Interviewer: The target is ADP-ribose pyrophosphatase from Gammaproteobacteria: MRKTLQKTFSQSDVNILSEKTCYSGFLKIKQFQLKCRLFQGGWSEVFTRELVLRTPGVGVLLYDSKLDKLLMIEQFRIGCLQDDQNGPWALELVAGLIEDGEGSADVARREAEEEAGITLNRLISVCEYYNSPGASSEKLSIYCALIDLSNIEEGIFGLASEAENIRSIIIDRSTAEAAVQSGQINNAMSIIAIQWLALNLHELQHDQ

The starting nanobody, numbered sequentially, is: EVQLVESGGGLVQAGGSLRLSCVASGITISNDYMAWYRQPPGNERDWVATIFYDWKLYADSVKGRFTVSRDNAKNTLYLQMNSLEPEDTATYYCWDSDNEIWGQGTLVTVSS

A model of the two together, with the target as the first chain:
Amino acid sequence: MRKTLQKTFSQSDVNILSEKTCYSGFLKIKQFQLKCRLFQGGWSEVFTRELVLRTPGVGVLLYDSKLDKLLMIEQFRIGCLQDDQNGPWALELVAGLIEDGEGSADVARREAEEEAGITLNRLISVCEYYNSPGASSEKLSIYCALIDLSNIEEGIFGLASEAENIRSIIIDRSTAEAAVQSGQINNAMSIIAIQWLALNLHELQHDQ
Amino acid sequence: EVQLVESGGGLVQAGGSLRLSCVASGITISNDYMAWYRQPPGNERDWVATIFYDWKLYADSVKGRFTVSRDNAKNTLYLQMNSLEPEDTATYYCWDSDNEIWGQGTLVTVSS
Repeated sequence: MRKTLQKTFSQSDVNILSEKTCYSGFLKIKQFQLKCRLFQGGWSEVFTRELVLRTPGVGVLLYDSKLDKLLMIEQFRIGCLQDDQNGPWALELVAGLIEDGEGSADVARREAEEEAGITLNRLISVCEYYNSPGASSEKLSIYCALIDLSNIEEGIFGLASEAENIRSIIIDRSTAEAAVQSGQINNAMSIIAIQWLALNLHELQHDQ
Repeated sequence: EVQLVESGGGLVQAGGSLRLSCVASGITISNDYMAWYRQPPGNERDWVATIFYDWKLYADSVKGRFTVSRDNAKNTLYLQMNSLEPEDTATYYCWDSDNEIWGQGTLVTVSS
């Protein structure tokens, strides 16, 4: 019986032989030649992996514990273009990329102002995770912020010069949970945050 | 003008150390995906080390001997090279992937 989770290998069990840029446009793709230690012993042959280079990102779940409501956003996502059932507009957390000089909490505060017009106070750390580690460096941090939605109206945000058009949406928490179950909310960051909220609901409502 | 300028190269005996600097002007390099490359005489440019945020990667040939670092206040990328070997003789270049620019290079010669 395992008492603690331990991995067999670490960074010392990877040898990187070369790196190059194999695509450089809006996205950047790096190519590595590598050897890895094998679980059965020894080292692998040299193999190639491609990495989509991604800036770290941050999302914030905006929760009103008195009204039991969330503020989320809707925007176009190219990755969902072929989704006939839910369409290419995703329901998501307020989110953005880490810019120069920022910590992850700074991003949460900035994006809430920009995308929802809300000033945040206390942030609760939810988790940090790799979104697609088989092909991407993208690492995401999730926060929860307790807010007052009683005087907040839904609105339209975003920079037209960047083709960014965002609609804010206020929904019941239970509706969001059902939407995760049905697949209407279908991005990892939103699913993780909404399910985390359900697991911690008693504490968040009690401690407000 | 946007540029990267390497310095700190020179002649050193095997087993010695050097620290290379790459000073950026006209751009801010904090958090950028930046790399050091080297070109041995008569050969192609080879990757040496990468830094992206706090993530650092090294070619197997330099792992444990070289360290890449960045000082955001000075807008400067560094390569600390220890336990130098004659095979490390090359012109060393810095590269900023985000801005797609190269430095002019600094020559490192390691004598036996």

Designer: Every structure and binding effect here is computed, not measured.

Interviewer: Binder N31, in CDR1, grazes target E99 and D100. Should I expect N31G to leave binding intact or change it?

Designer: Leave it about intact, in the prediction, so the start remains the running best. The glycine backbone hydrogen-bonds to target D100, but binder S97 and E100 lose bonds to target K28, perhaps offsetting that.

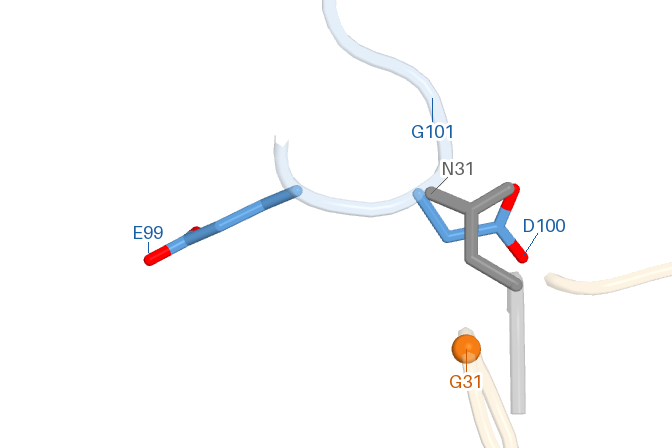
N31G near target E99 and D100, with the old side chain gray, the new orange and target residues blue. Each close-up shows one of several predicted models, with close polar atoms joined by dashes; a bond that most other predictions lack is treated as absent in the text.

Interviewer: In the binder, CDR1's Y33 hydrogen-bonds to target E19 and lies against K30 and L53, while CDR2's A59 brushes target I16. What happens to affinity with Y33H and A59M?

Designer: Predicted affinity falls, and no reliable pose emerges. Histidine may be too short to replace tyrosine, though either mutation could be responsible.

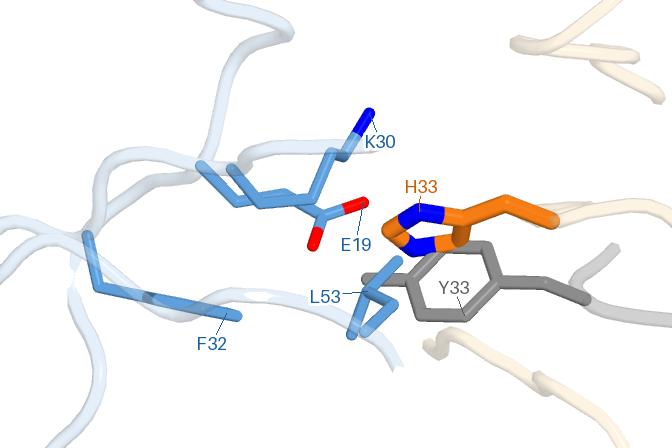
Y33H with target E19, K30, F32 and L53.

Interviewer: Binder E100, in CDR3, hydrogen-bonds to target S24 and salt-bridges K28. Is E100K expected to enhance or reduce affinity?

Designer: Reduce it, with no dependable placement. The reversed charge probably repels target K28.

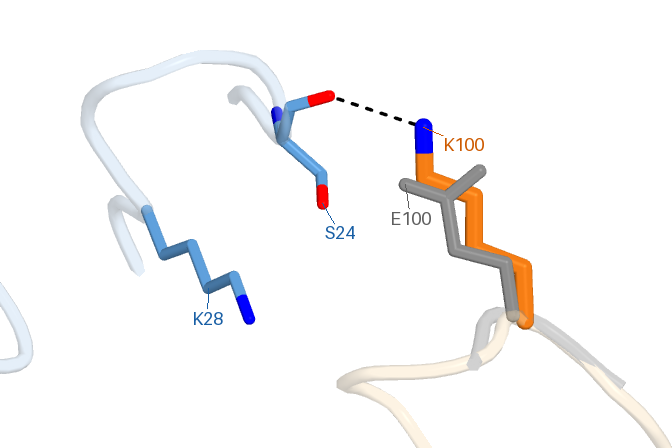
E100K with target S24 and K28.

Interviewer: Binder L57, in CDR2, rests on target I16 and F32. Is L57G worse than the running best?

Designer: Yes, it is predicted to be worse, and its position is uncertain. Glycine presumably leaves that hydrophobic patch uncovered.

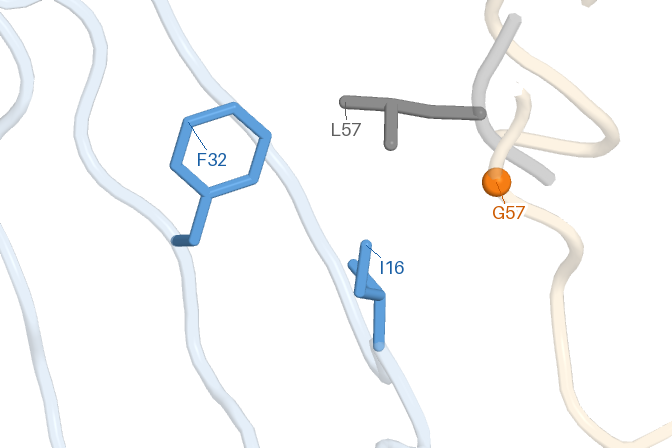
L57G with target I16 and F32.

Interviewer: Binder S97, in CDR3, hydrogen-bonds to target K30 and, through its backbone, K28. Would S97A keep, gain or lose binding?

Designer: Likely lose it, with no convincing pose. Alanine lacks the oxygen that probably engages target K30.

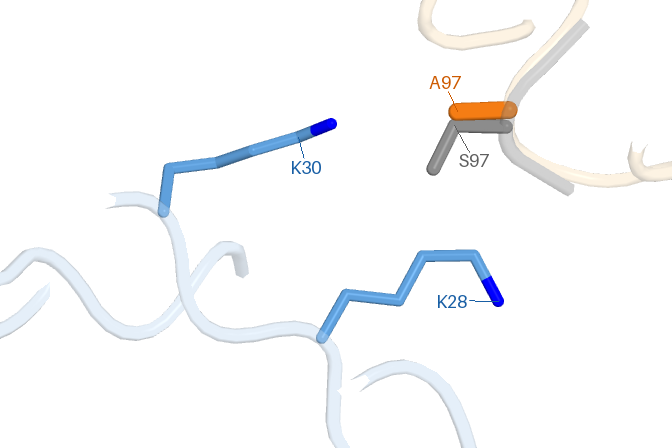
S97A with target K28 and K30.

Interviewer: Binder Y53, in CDR2, touches target T55, P56 and I98, hydrogen-bonding to I98's backbone. Should Y53L change binding when combined with N31K, near target D100, and L57H, over target I16 and F32?

Designer: Yes, for the worse, as modelled, and the complex is unresolved. Polar histidine may suit the hydrophobic patch poorly, but the mutations cannot be separated.

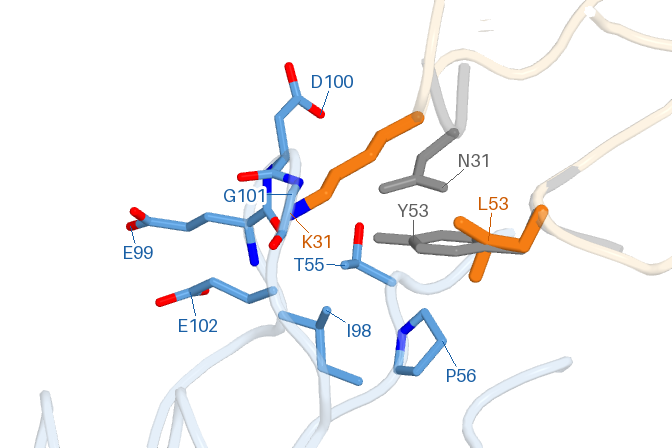
Y53L and N31K, laid onto the earlier pose, near target T55, P56, I98 and D100.

Interviewer: Binder F52, in CDR2, lies against target L53 and R54. What happens with F52W, N31G beside target D100, and S97D beside target K28 and K30?

Designer: Predicted affinity rises sharply, making this the running best. W52 also reaches target T55, G31's backbone bonds to target D100, and D97 salt-bridges both lysines and hydrogen-bonds to target T21. Binder T50 replaces Y37 in bonding to target E19. N31G alone was neutral, so the larger ring, the new charge or the combination probably accounts for the gain.

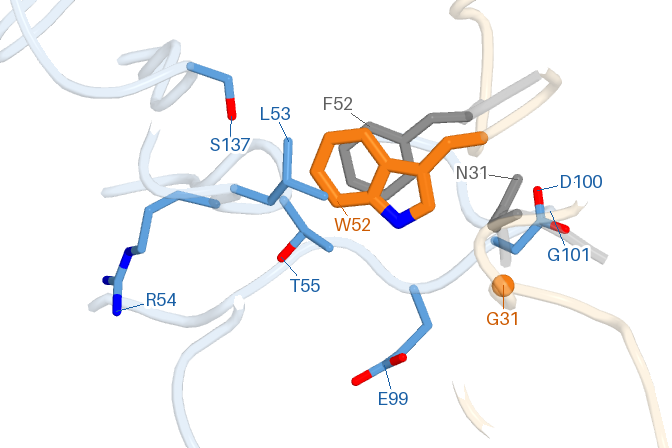
F52W and N31G with target L53, R54, T55, E99 and D100.

Interviewer: Binder D32, in CDR1, has no lasting target contact. Is D32L expected to be enhancing or reducing?

Designer: Enhancing, and it joins the running best. Leucine makes no lasting contact either, so the contacts offer no explanation.

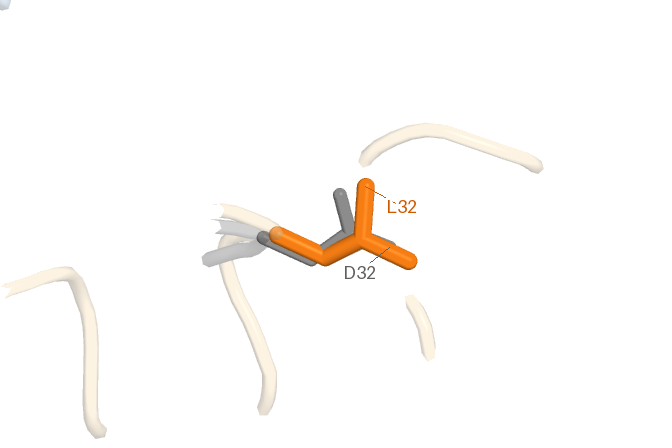
D32L, with no target residue close enough to draw.

Interviewer: Binder W52 spans target L53, R54 and T55. Is W52Y worse than the running best?

Designer: Yes, its predicted binding is weaker. Tyrosine retains only target L53, suggesting that tryptophan's broader ring covers this stretch better.

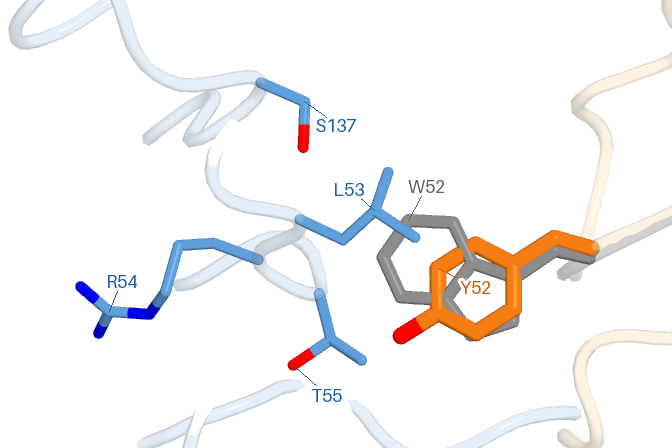
W52Y with target L53, R54 and T55.

Interviewer: Binder Y53 now leans on target T55, E99 and D100. Would Y53P keep, gain or lose binding?

Designer: Likely lose it. Proline touches only target D100; it may reach too little or constrain the loop.

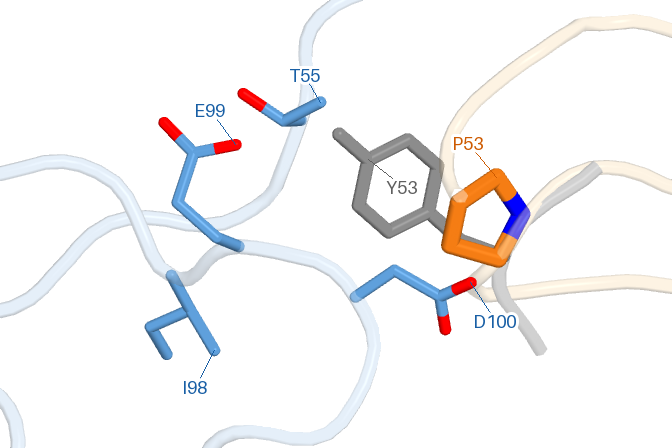
Y53P with target T55, E99 and D100.

Interviewer: Should binding change with Y33W at target E19, Y53W at target T55, E99 and D100, and D97L at the target's lysine pair?

Designer: Yes, much for the worse, in the prediction. W33 adds target F32 but loses the E19 hydrogen bond, and W53 shifts toward target P56 and I98. L97 touches target T21 and K28 without salt bridges, and binder G31 and N72 stop bonding to target D100. The extra bulk apparently cannot replace those polar contacts, though no single mutation is isolated.

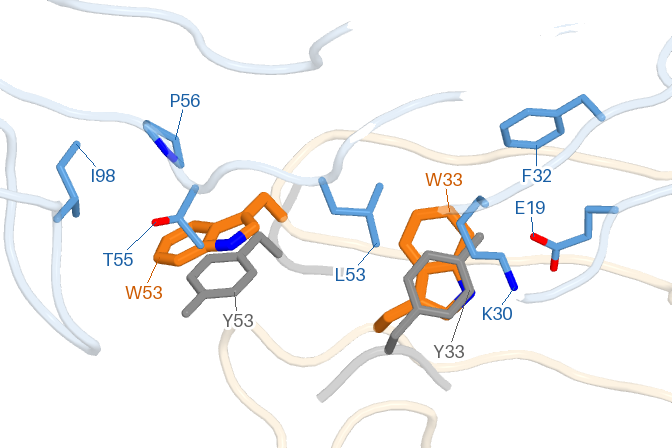
Y33W and Y53W with target E19, F32, T55, P56 and I98.

Interviewer: Binder G31 bonds to target D100, and CDR3's D98 salt-bridges target K28. What happens with G31L and D98I?

Designer: Computed affinity falls steeply. L31 presses against target E99 and D100, and I98 against target K28, but both original bonds vanish. Greasy side chains probably make poor partners for these charges.

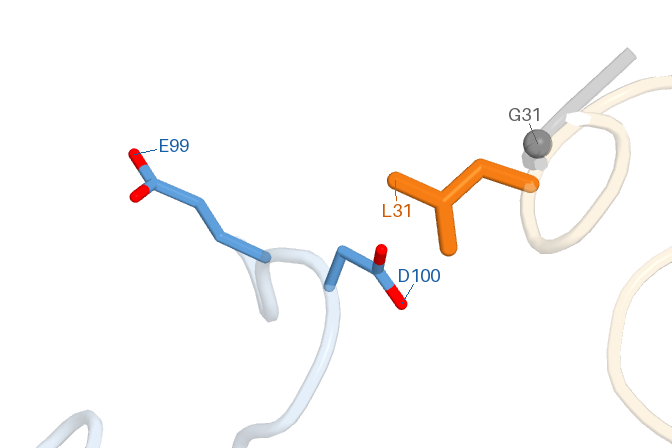
G31L with target E99 and D100.

Interviewer: W52F and D97S restore the starting residues facing target L53 to T55 and the lysines. Enhancing or reducing?

Designer: Expected to be strongly reducing, with no trustworthy pose. That supports the pair's importance without dividing the credit.

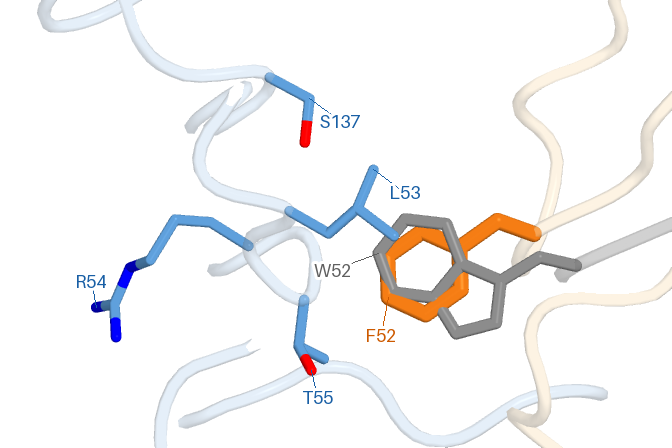
W52F with target L53, R54 and T55.

Interviewer: Binder S30, in CDR1, hydrogen-bonds to target D100, and L57 covers target I16 and F32. Is S30M with L57Y worse than the running best?

Designer: Yes, far worse by prediction. Methionine touches target D100 without a hydrogen bond, while tyrosine keeps leucine's partners. The lost bond, crowding from the ring, or both could be responsible.

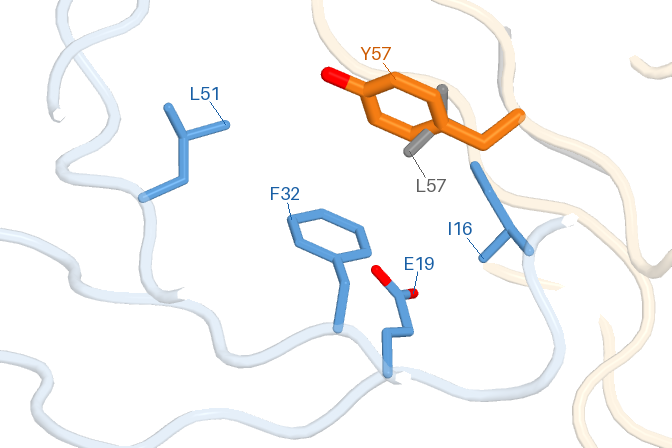
L57Y with target I16, E19, F32 and L51.

Interviewer: In the binder's CDR2, Y53 contacts target T55, E99 and D100, and Y58 skims target I16. Would Y53L with Y58A keep, gain or lose binding?

Designer: Likely gain it, and both enter the running best. Leucine retains target T55 and D100, alanine still skims I16, and binder W47 adds target L17. Smaller side chains may let the binder settle closer, but neither mutation earns the credit alone.

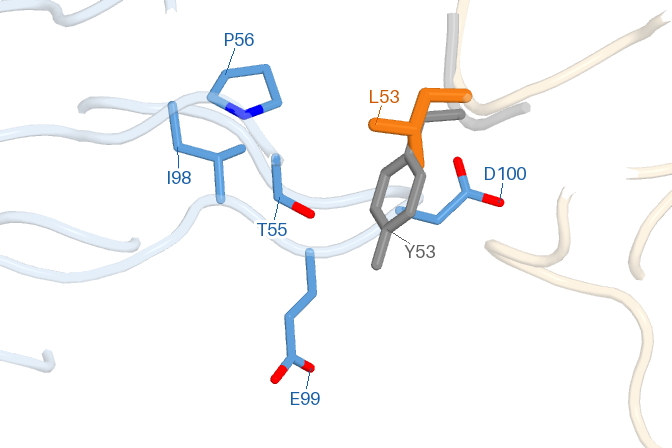
Y53L with target T55, E99 and D100.

Interviewer: Binder L53 sits against target T55 and D100, and D97 pairs with target K28 and K30. Should L53H with D97V change binding?

Designer: Yes, much for the worse in the model, leaving no credible pose. Valine cannot form the salt bridges, a plausible cause, although histidine may contribute.

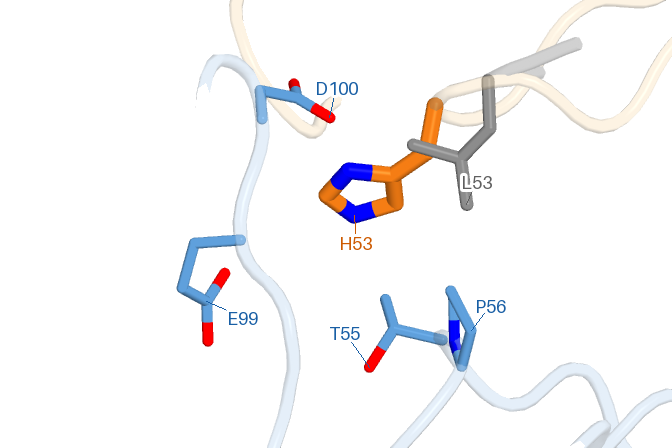
L53H with target T55, P56, E99 and D100.

Interviewer: Which design is best overall?

Designer: The one carrying N31G, D32L, F52W, Y53L, Y58A and S97D, predicted to bind far better than the start, with a confidently modelled interface: EVQLVESGGGLVQAGGSLRLSCVASGITISGLYMAWYRQPPGNERDWVATIWLDWKLAADSVKGRFTVSRDNAKNTLYLQMNSLEPEDTATYYCWDDDNEIWGQGTLVTVSS

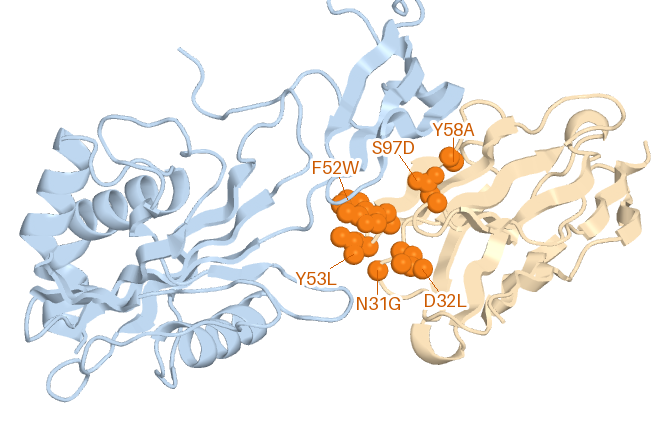
The final complex, with the target pale blue, the binder pale orange and changed side chains as orange spheres.

Interviewer: What does this target want from a binder?

Designer: The predictions favor aspartates at binder 97 and 98 facing the target's K28/K30 pair, and tryptophan at 52 across target L53 to T55. They favor keeping tyrosine at 33 for target E19, leucine at 57 over target I16 and F32, and serine and glycine at 30 and 31 bonding to target D100. Leucine at binder 32 helps for unclear reasons, and leucine at 53 works alongside alanine at 58. Binder framework residues W47, D60 and K63 contact target V14 to E19, though they remain untested.

The predictions disfavor positive charge near target K28, glycine at binder 57, proline at 53, and designs that trade hydrogen bonds or salt bridges for hydrophobic bulk.